User: How does an antibody grip a surface where greasy side chains sit right beside acidic ones? My target is succinate dehydrogenase assembly factor 2 from Thiomicrospira.

Target: MKNHQAWLNPIRIAARRGNLEAELLLDAYIDKVLSQQNNPELISQFTQLLEQDDQTLFDWLMHPDSSPPRFQSLITDIRKTYLTPS

Starting Fv: VH: QVQLVQSGAEVKKPGSSVKVSCKASGGTFSNSDISWVRQAPGQGLEWMGGIMLMLGHANYAQKFQGRVTITADESTSTAYMELSSLRSEDTAVYYCARASEKFNYKALDVWGKGTTVTVSS VL: QSVLTQPPSVSAAPGQKVTISCSGSSSNIGGNGVSWYQQLPGTAPKLLIYDNKPASSGIPDRFSGSKSGTSATLGITGLQTGDEADYYCGTVDKSTRELDVFGGGTKLTVL

In silico complex, binder last:
């Protein structure tokens, strides 16, 4: 069944990355978390994360310890969302 | 130059399991994705699954879900693929192959020579 | 029965040009780069082309790739008998989360 969540389209486009793993993690979070909630603070924080360049974001997603404190909880949740069996 | 060295040929009975190894030498292992691709005689390439080493996470093709397990041991730079409940249709050459940052993990740029697994009674 | 469709075979004489097609969908070729693999008889596949460009400086420039919409093409000019091989296209399929989906392969015969 198709979910009509056009408001996520700009976020999905901004989440496209050169690195496959980064793109997979970000897409899973959009699909499983952002699409299921209406939390403007979470959406704002996620959008701020997407402002980082490809290599920086990839490094943070693969090595959460390297991320700024303000993003560590979000990055941990993004990883958990992907790594949790569906 | 990275090389992927695979374990030797196996002859197996139906219903058994096989575990094929893939050791990386001559380069870094930890920043790689290792895929397993099989090729039955006279057939094309079939992706079975792969492991993203930086995440320690394996993905599997739906066809093999439940029968294949892909793991890695970073201390020995070795990836493993185990296929259970073998059937004659599983007779194939099994390749490991690497994706790395060079092509944004979107292409398999180094391949092992393959491991022949023959399943016969 | 791959989601990527290739012709089963193509042939041409030495010195000629051939193209090998690969048809997919928006969930694979339409949104992702395409790789091409060469498999010489009795050997493992080798990455030849990624995202329309040779994968390394050792790949002759007579091998080329192109992509339009949901289709990709491998071009080979100046055919040599050593080019006789199986050729596979590959990409990611996001709808199935298959990280390396391959076409069915095309056997190139140089006559």
């Amino acid at each position: 069944m198709k979910n009509h969540q056009a408001w996520l389209n700009p976020i999905r486009i901004a989440a496209r990355r050169g690195n496959l793993e980064a793109e997979l993690l970000l897409d899973a979070y959009i699909d499983k978390v952002l699409s299921q909630q209406n939390n403007p603070e979470l959406i704002s924080q996620f959008t701020q994360l997407l402002e980082q360049d490809d290599q920086t974001l990839f490094d943070w997603l693969m090595h959460p310890d390297s991320s700024p404190p303000r993003f560590q909880s979000l990055i941990t949740d993004i990883r958990k969302t992907y790594l949790t069996p569906s | 130059q990275v090389q992927l060295v695979q374990s030797g040929a196996e002859v197996k009975k139906p219903g058994s399991s096989v575990k094929v190894s893939c050791k990386a030498s001559g380069g870094t292992f930890s920043n790689s994705d290792i895929s397993w691709v099989r090729q039955a005689p006279g057939q094309g390439l079939e992706w079975m699954g792969g492991i993203m080493l930086m995440l320690g996470h394996a993905n599997y093709a739906q066809k093999f879900q439940g029968r294949v397990t892909i793991t890695a041991d970073e201390s020995t730079s070795t990836a493993y693929m185990e296929l259970s409940s073998l059937r004659s249709e599983d007779t194939a050459v099994y390749y490991c192959a690497r994706a790395s940052e060079k092509f944004n993990y979107k292409a398999l740029d180094v391949w092992g020579k393959g491991t022949t697994v023959t399943v016969s009674s | 029965q791959s989601v990527l469709t290739q012709p089963p075979s193509v042939s041409a004489a030495p010195g000629q040009k051939v193209t090998i097609s690969c048809s997919g969908s928006s969930s694979n070729i339409g949104g992702n780069g395409v790789s091409w693999y060469q498999q010489l008889p009795g050997t493992a596949p080798k990455l030849l082309i990624y995202d329309n460009k040779p994968a390394s400086s050792g790949i002759p420039d007579r091998f080329s790739g192109s992509k339009s919409g949901t289709s990709a093409t491998l071009g080979i000019t100046g055919l040599q008998t050593g080019d006789e091989a199986d050729y596979y296209c590959g990409t990611v399929d996001k709808s199935t989360r298959e990280l390396d989906v391959f076409g069915g392969g095309t056997k190139l015969t140089v006559l």

Advisor: It must cover the nonpolar groups without stranding charges away from water or a partner. The structures here are computed, and every effect on binding is a judgment drawn from those models, not a measurement. H: and L: mark the antibody's heavy and light chains, each numbered sequentially, and target residues have no prefix. Each variant is compared with the template, the best design so far.

User: H:L55 in CDR-H2 rests against L25, M62 and Y82, while L:L99 in CDR-L3 grazes L20 and L24. What does H:L55Y + L:L99F do?

Advisor: Predicted binding is far weaker, with no reliable placement of the antibody. The rings may be too bulky, though neither can be blamed alone.

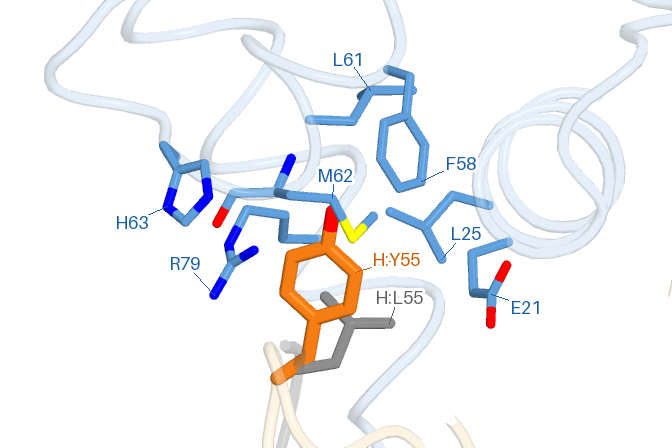
H:L55Y overlaid on the template's pose near L25 and M62, with the old side chain gray, the new one orange and target residues blue. Throughout, dashed lines are the polar contacts of just the one model drawn; the description keeps to bonds found in a majority of the models.

User: And H:L55Y + L:K94Y? That CDR-L3 lysine forms a salt bridge with E23.

Advisor: This pair is predicted to weaken binding greatly, and its contacts are uncertain. Tyrosine cannot replace the lysine's charge, and H:L55Y, common to both variants, becomes a suspect.

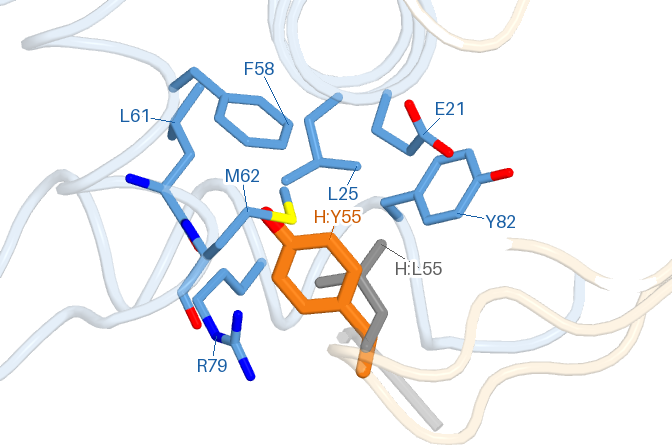
H:L55Y overlaid on the template's pose near L25, M62 and Y82.

User: H:N104 in CDR-H3 touches G18 and shares a backbone hydrogen bond with L20. What about H:N104Q + L:L99V, which also shortens the leucine near L20 and L24?

Advisor: Much weaker binding is predicted, without a dependable pose. The longer glutamine might disturb the backbone pairing, or valine might fit poorly.

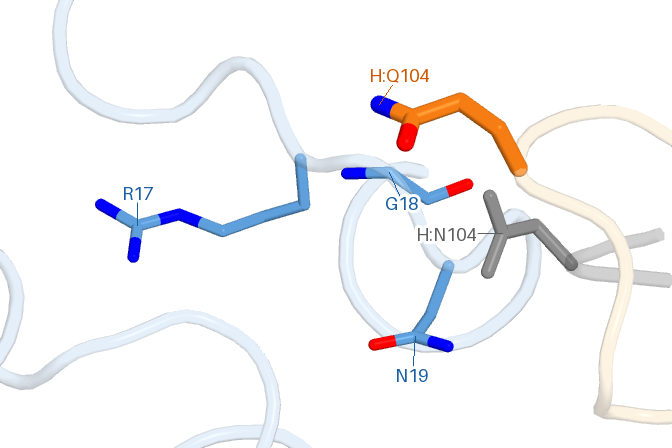
H:N104Q overlaid on the template's pose beside R17, G18 and N19.

User: What of H:M54I + H:N104Q? The CDR-H2 methionine lies against F58, M62 and H63.

Advisor: Again, predicted binding is far weaker and the geometry unresolved. Suspicion of the glutamine grows, although branched isoleucine may also fit worse than flexible methionine.

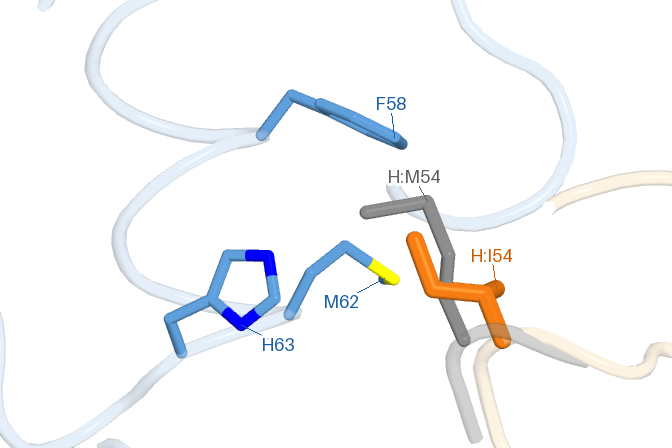
H:M54I beside F58, M62 and H63.

User: H:E101 in CDR-H3 hydrogen-bonds to Q55. How does H:E101G + L:K94R fare, changing the partner of E23 too?

Advisor: It is predicted to weaken binding, so the starting design remains the template. No trustworthy pose emerges. Glycine necessarily gives up the side-chain hydrogen bond, but the arginine may also contribute.

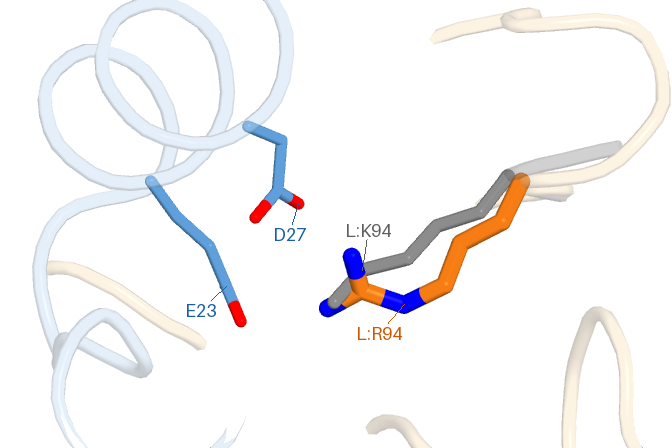
L:K94R overlaid on the template's pose near E23 and D27.

User: Neither H:L108 in CDR-H3 nor L:N32 in CDR-L1 consistently touches the target. What happens with H:L108M + L:N32D?

Advisor: Predicted binding is stronger, and this becomes the template. H:M108 still makes no lasting contact, and L:D32 sits near the like-charged E23, so their own contacts don't explain it. The benefit may be indirect: L:L99 settles against L24, and L:R97 loses an unfavorable approach to K32.

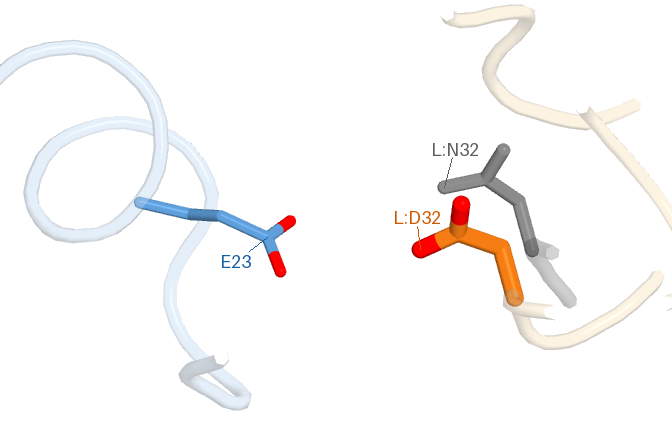
L:N32D beside E23.

User: H:H57 in CDR-H2 leans on Y82 and L83, and H:E101 still bonds to Q55. What about H:H57K + H:E101R?

Advisor: Predicted binding is essentially unchanged, and the template stays. H:K57 keeps both neighbors, H:R101 meets F58 and forms a salt bridge with D59, and L:K94 pairs with D27. Perhaps losing the histidine ring offsets these gains.

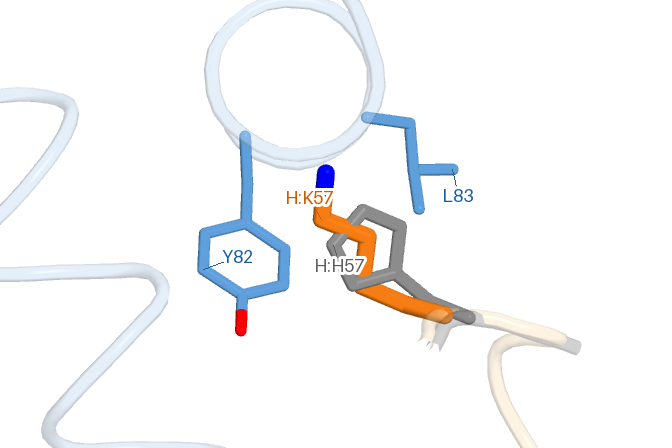
H:H57K against Y82 and L83.

User: In this template, L:K94 lies near the positive R16. What does L:K94R do alone?

Advisor: It is predicted to weaken binding. The arginine touches R16 and forms salt bridges with E23 and D27, so the contacts offer no clear explanation. Repulsion from R16 persists and may matter.

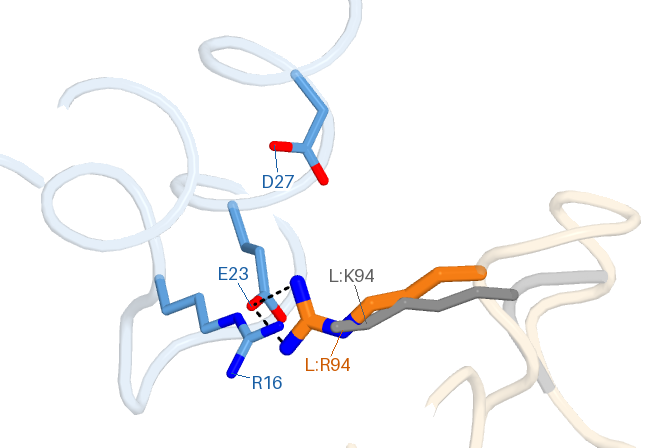
L:K94R among R16, E23 and D27.

User: H:D33 in CDR-H1 sits near the like-charged E21, and H:Y105 in CDR-H3 covers E21 and F58. How about H:D33S + H:Y105W?

Advisor: Predicted binding is much weaker, and the complex cannot be placed with confidence. Serine should ease the repulsion, so crowding by tryptophan is a plausible, unproven cause.

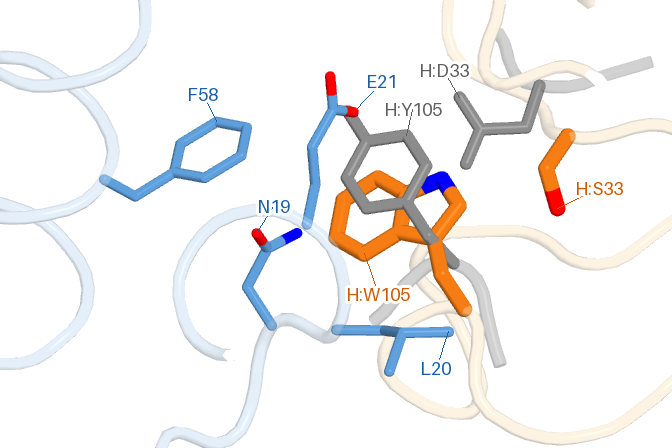
H:D33S + H:Y105W near L20, E21 and F58.

User: L:G31 in CDR-L1 has no regular partner. What about H:E101R + L:G31R, again replacing the glutamate that bonds to Q55?

Advisor: Together they are predicted to strengthen binding, and both are kept. H:R101 lies against F58 and pairs with D59, while L:R31 makes a backbone hydrogen bond with R16 despite their like charges. Added positive charge may suit this acidic site, but neither mutation is tested alone.

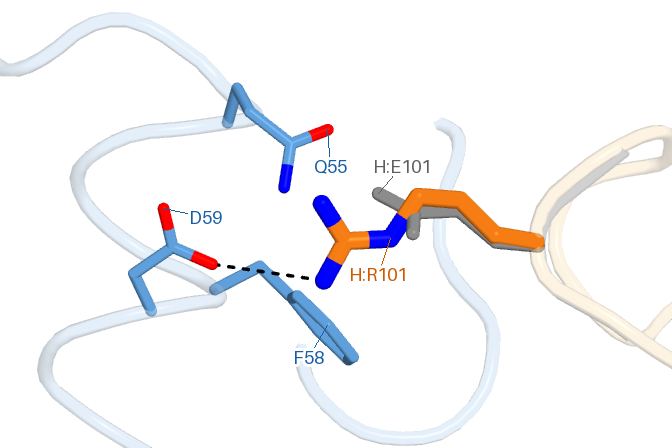
H:E101R with Q55, F58 and D59.

User: What does H:Y105G do, removing the ring that covers E21 and F58?

Advisor: Stronger binding is predicted, giving a new template. Glycine only brushes L20, but H:R101 leaves D59 for a salt bridge with E21 and a hydrogen bond to N19. Removing the ring probably opens room for the arginine.

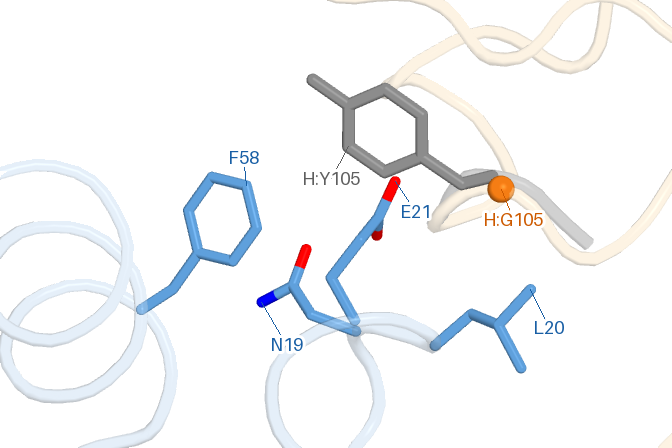
H:Y105G near N19, L20, E21 and F58.

User: H:D33 still faces E21, while L:K94 now touches L24 and pairs with E23. What about H:D33N + L:K94R?

Advisor: This variant is predicted to strengthen binding and becomes the template. H:N33 hydrogen-bonds to E21 and L:R94 bridges E23 and D27, though H:K106 loses a hydrogen bond to the R17 backbone. Turning repulsion into a hydrogen bond is an attractive explanation, since L:K94R alone is unfavorable in an earlier template. The surroundings have changed, however, so either mutation could contribute.

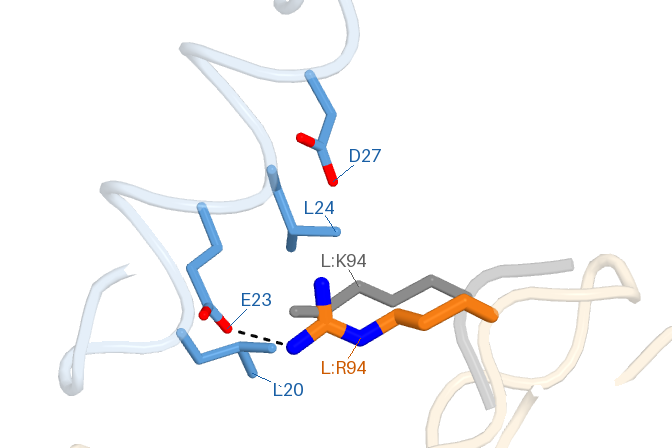
L:K94R with E23, L24 and D27.

User: H:M54 now contacts F58 and M62, and L:L99 contacts L24. What follows from H:M54W + L:L99F?

Advisor: Predicted binding is far weaker. Both rings keep those partners and reach E21, and L:F99 adds L20. Meanwhile H:L55 trades E21 and M62 for Y82 and L83, and H:N104 loses N19. The bulk seems to displace neighbors, and may shield the charged E21 from water.

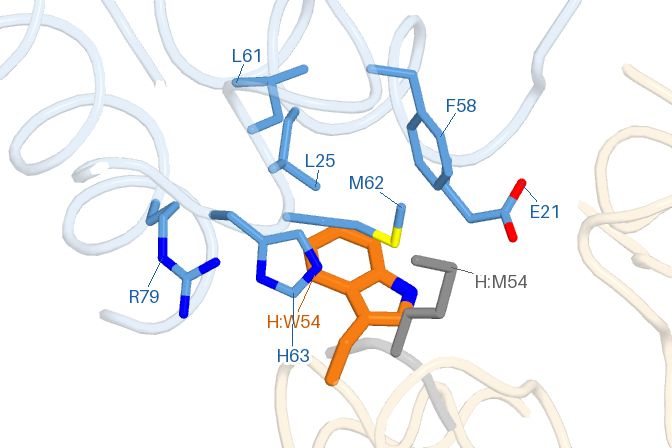
H:M54W near E21, F58 and M62.

User: H:K106 in CDR-H3 bonds to the G18 backbone, lies along L20 and pairs with E23. What about H:K106A?

Advisor: That mutation is predicted to weaken binding sharply. Alanine holds no stable contact, and the antibody shifts. L:R31 picks up E23 and L:R94 reaches R17 and L20, apparently without compensating. The lysine likely anchors the pose through both its charge and its long carbon chain.

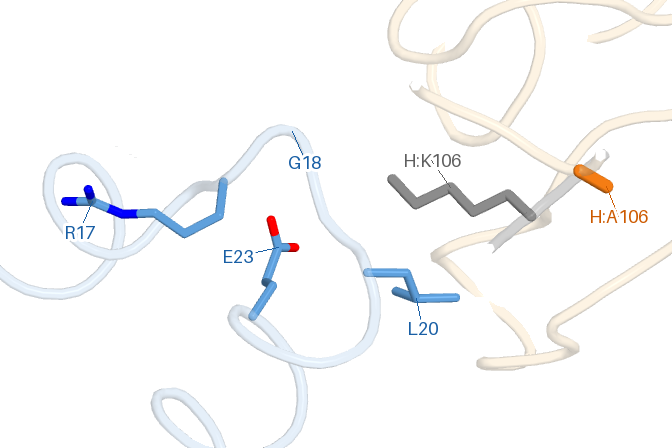
H:K106A beside G18, L20 and E23.

User: H:L55 now nestles against E21, L25 and M62. How does H:L55I fare?

Advisor: Predicted binding is weaker, so the template stands. Of those partners, isoleucine keeps only M62, and L:R97 again approaches K32. Branching closer to the backbone probably suits this patch less well.

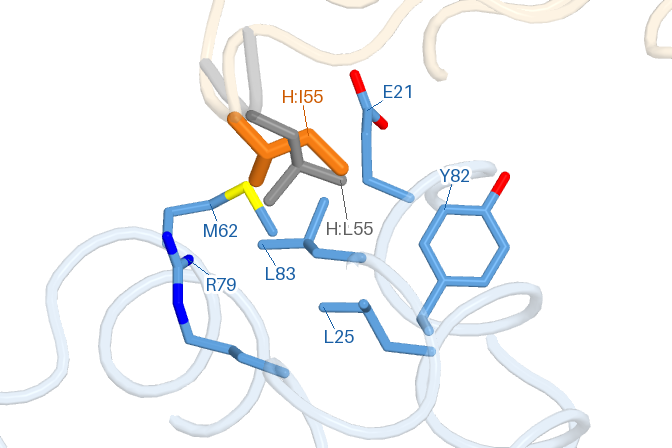
H:L55I near E21, L25 and M62.

User: Which design comes out best overall?

Advisor: It carries H:D33N + H:E101R + H:Y105G + H:L108M + L:G31R + L:N32D + L:K94R. Its predicted binding is far stronger than the starting design's, and its interface is modelled with confidence.

Final Fv: VH: QVQLVQSGAEVKKPGSSVKVSCKASGGTFSNSNISWVRQAPGQGLEWMGGIMLMLGHANYAQKFQGRVTITADESTSTAYMELSSLRSEDTAVYYCARASRKFNGKAMDVWGKGTTVTVSS VL: QSVLTQPPSVSAAPGQKVTISCSGSSSNIGRDGVSWYQQLPGTAPKLLIYDNKPASSGIPDRFSGSKSGTSATLGITGLQTGDEADYYCGTVDRSTRELDVFGGGTKLTVL

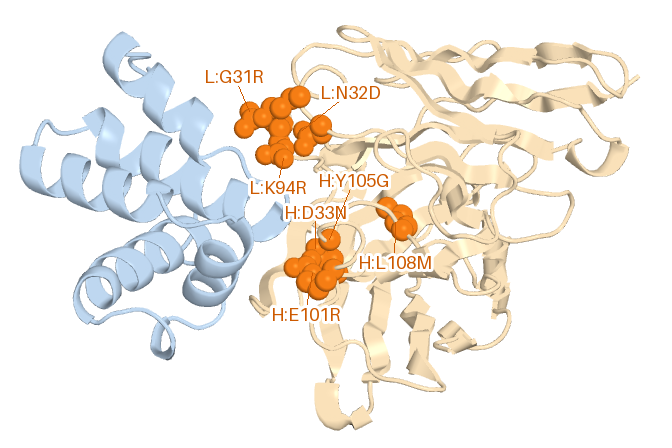
The whole final complex, with the target pale blue, the binder pale orange and side chains that differ from the start as orange spheres.

User: So what does this target want from a binder?

Advisor: The predictions favor positive or neutral polar partners for its acids: H:R101 and H:N33 at E21, H:K106 at E23, L:R94 across E23 and D27, and L:R31 at D27. The case for H:K106 is the most direct, whereas L:R94 is favored only in combination. With arginine at H:101, they prefer glycine to tyrosine at H:105.

Around those charges, they favor keeping medium-sized nonpolar side chains: H:M54 on F58 and M62, H:L55 on L25 and M62, H:M52 and L:L99 on L24, and L:V92 on L20. H:N104 retains its backbone pairing with L20, while H:H57 and H:N59 hold Y82.

They argue against trimming H:K106 to alanine or placing isoleucine at H:55. Less certainly, because these mutations come in pairs, they disfavor aromatic rings at H:54, H:55, L:94 and L:99, tryptophan at H:105 and glutamine at H:104.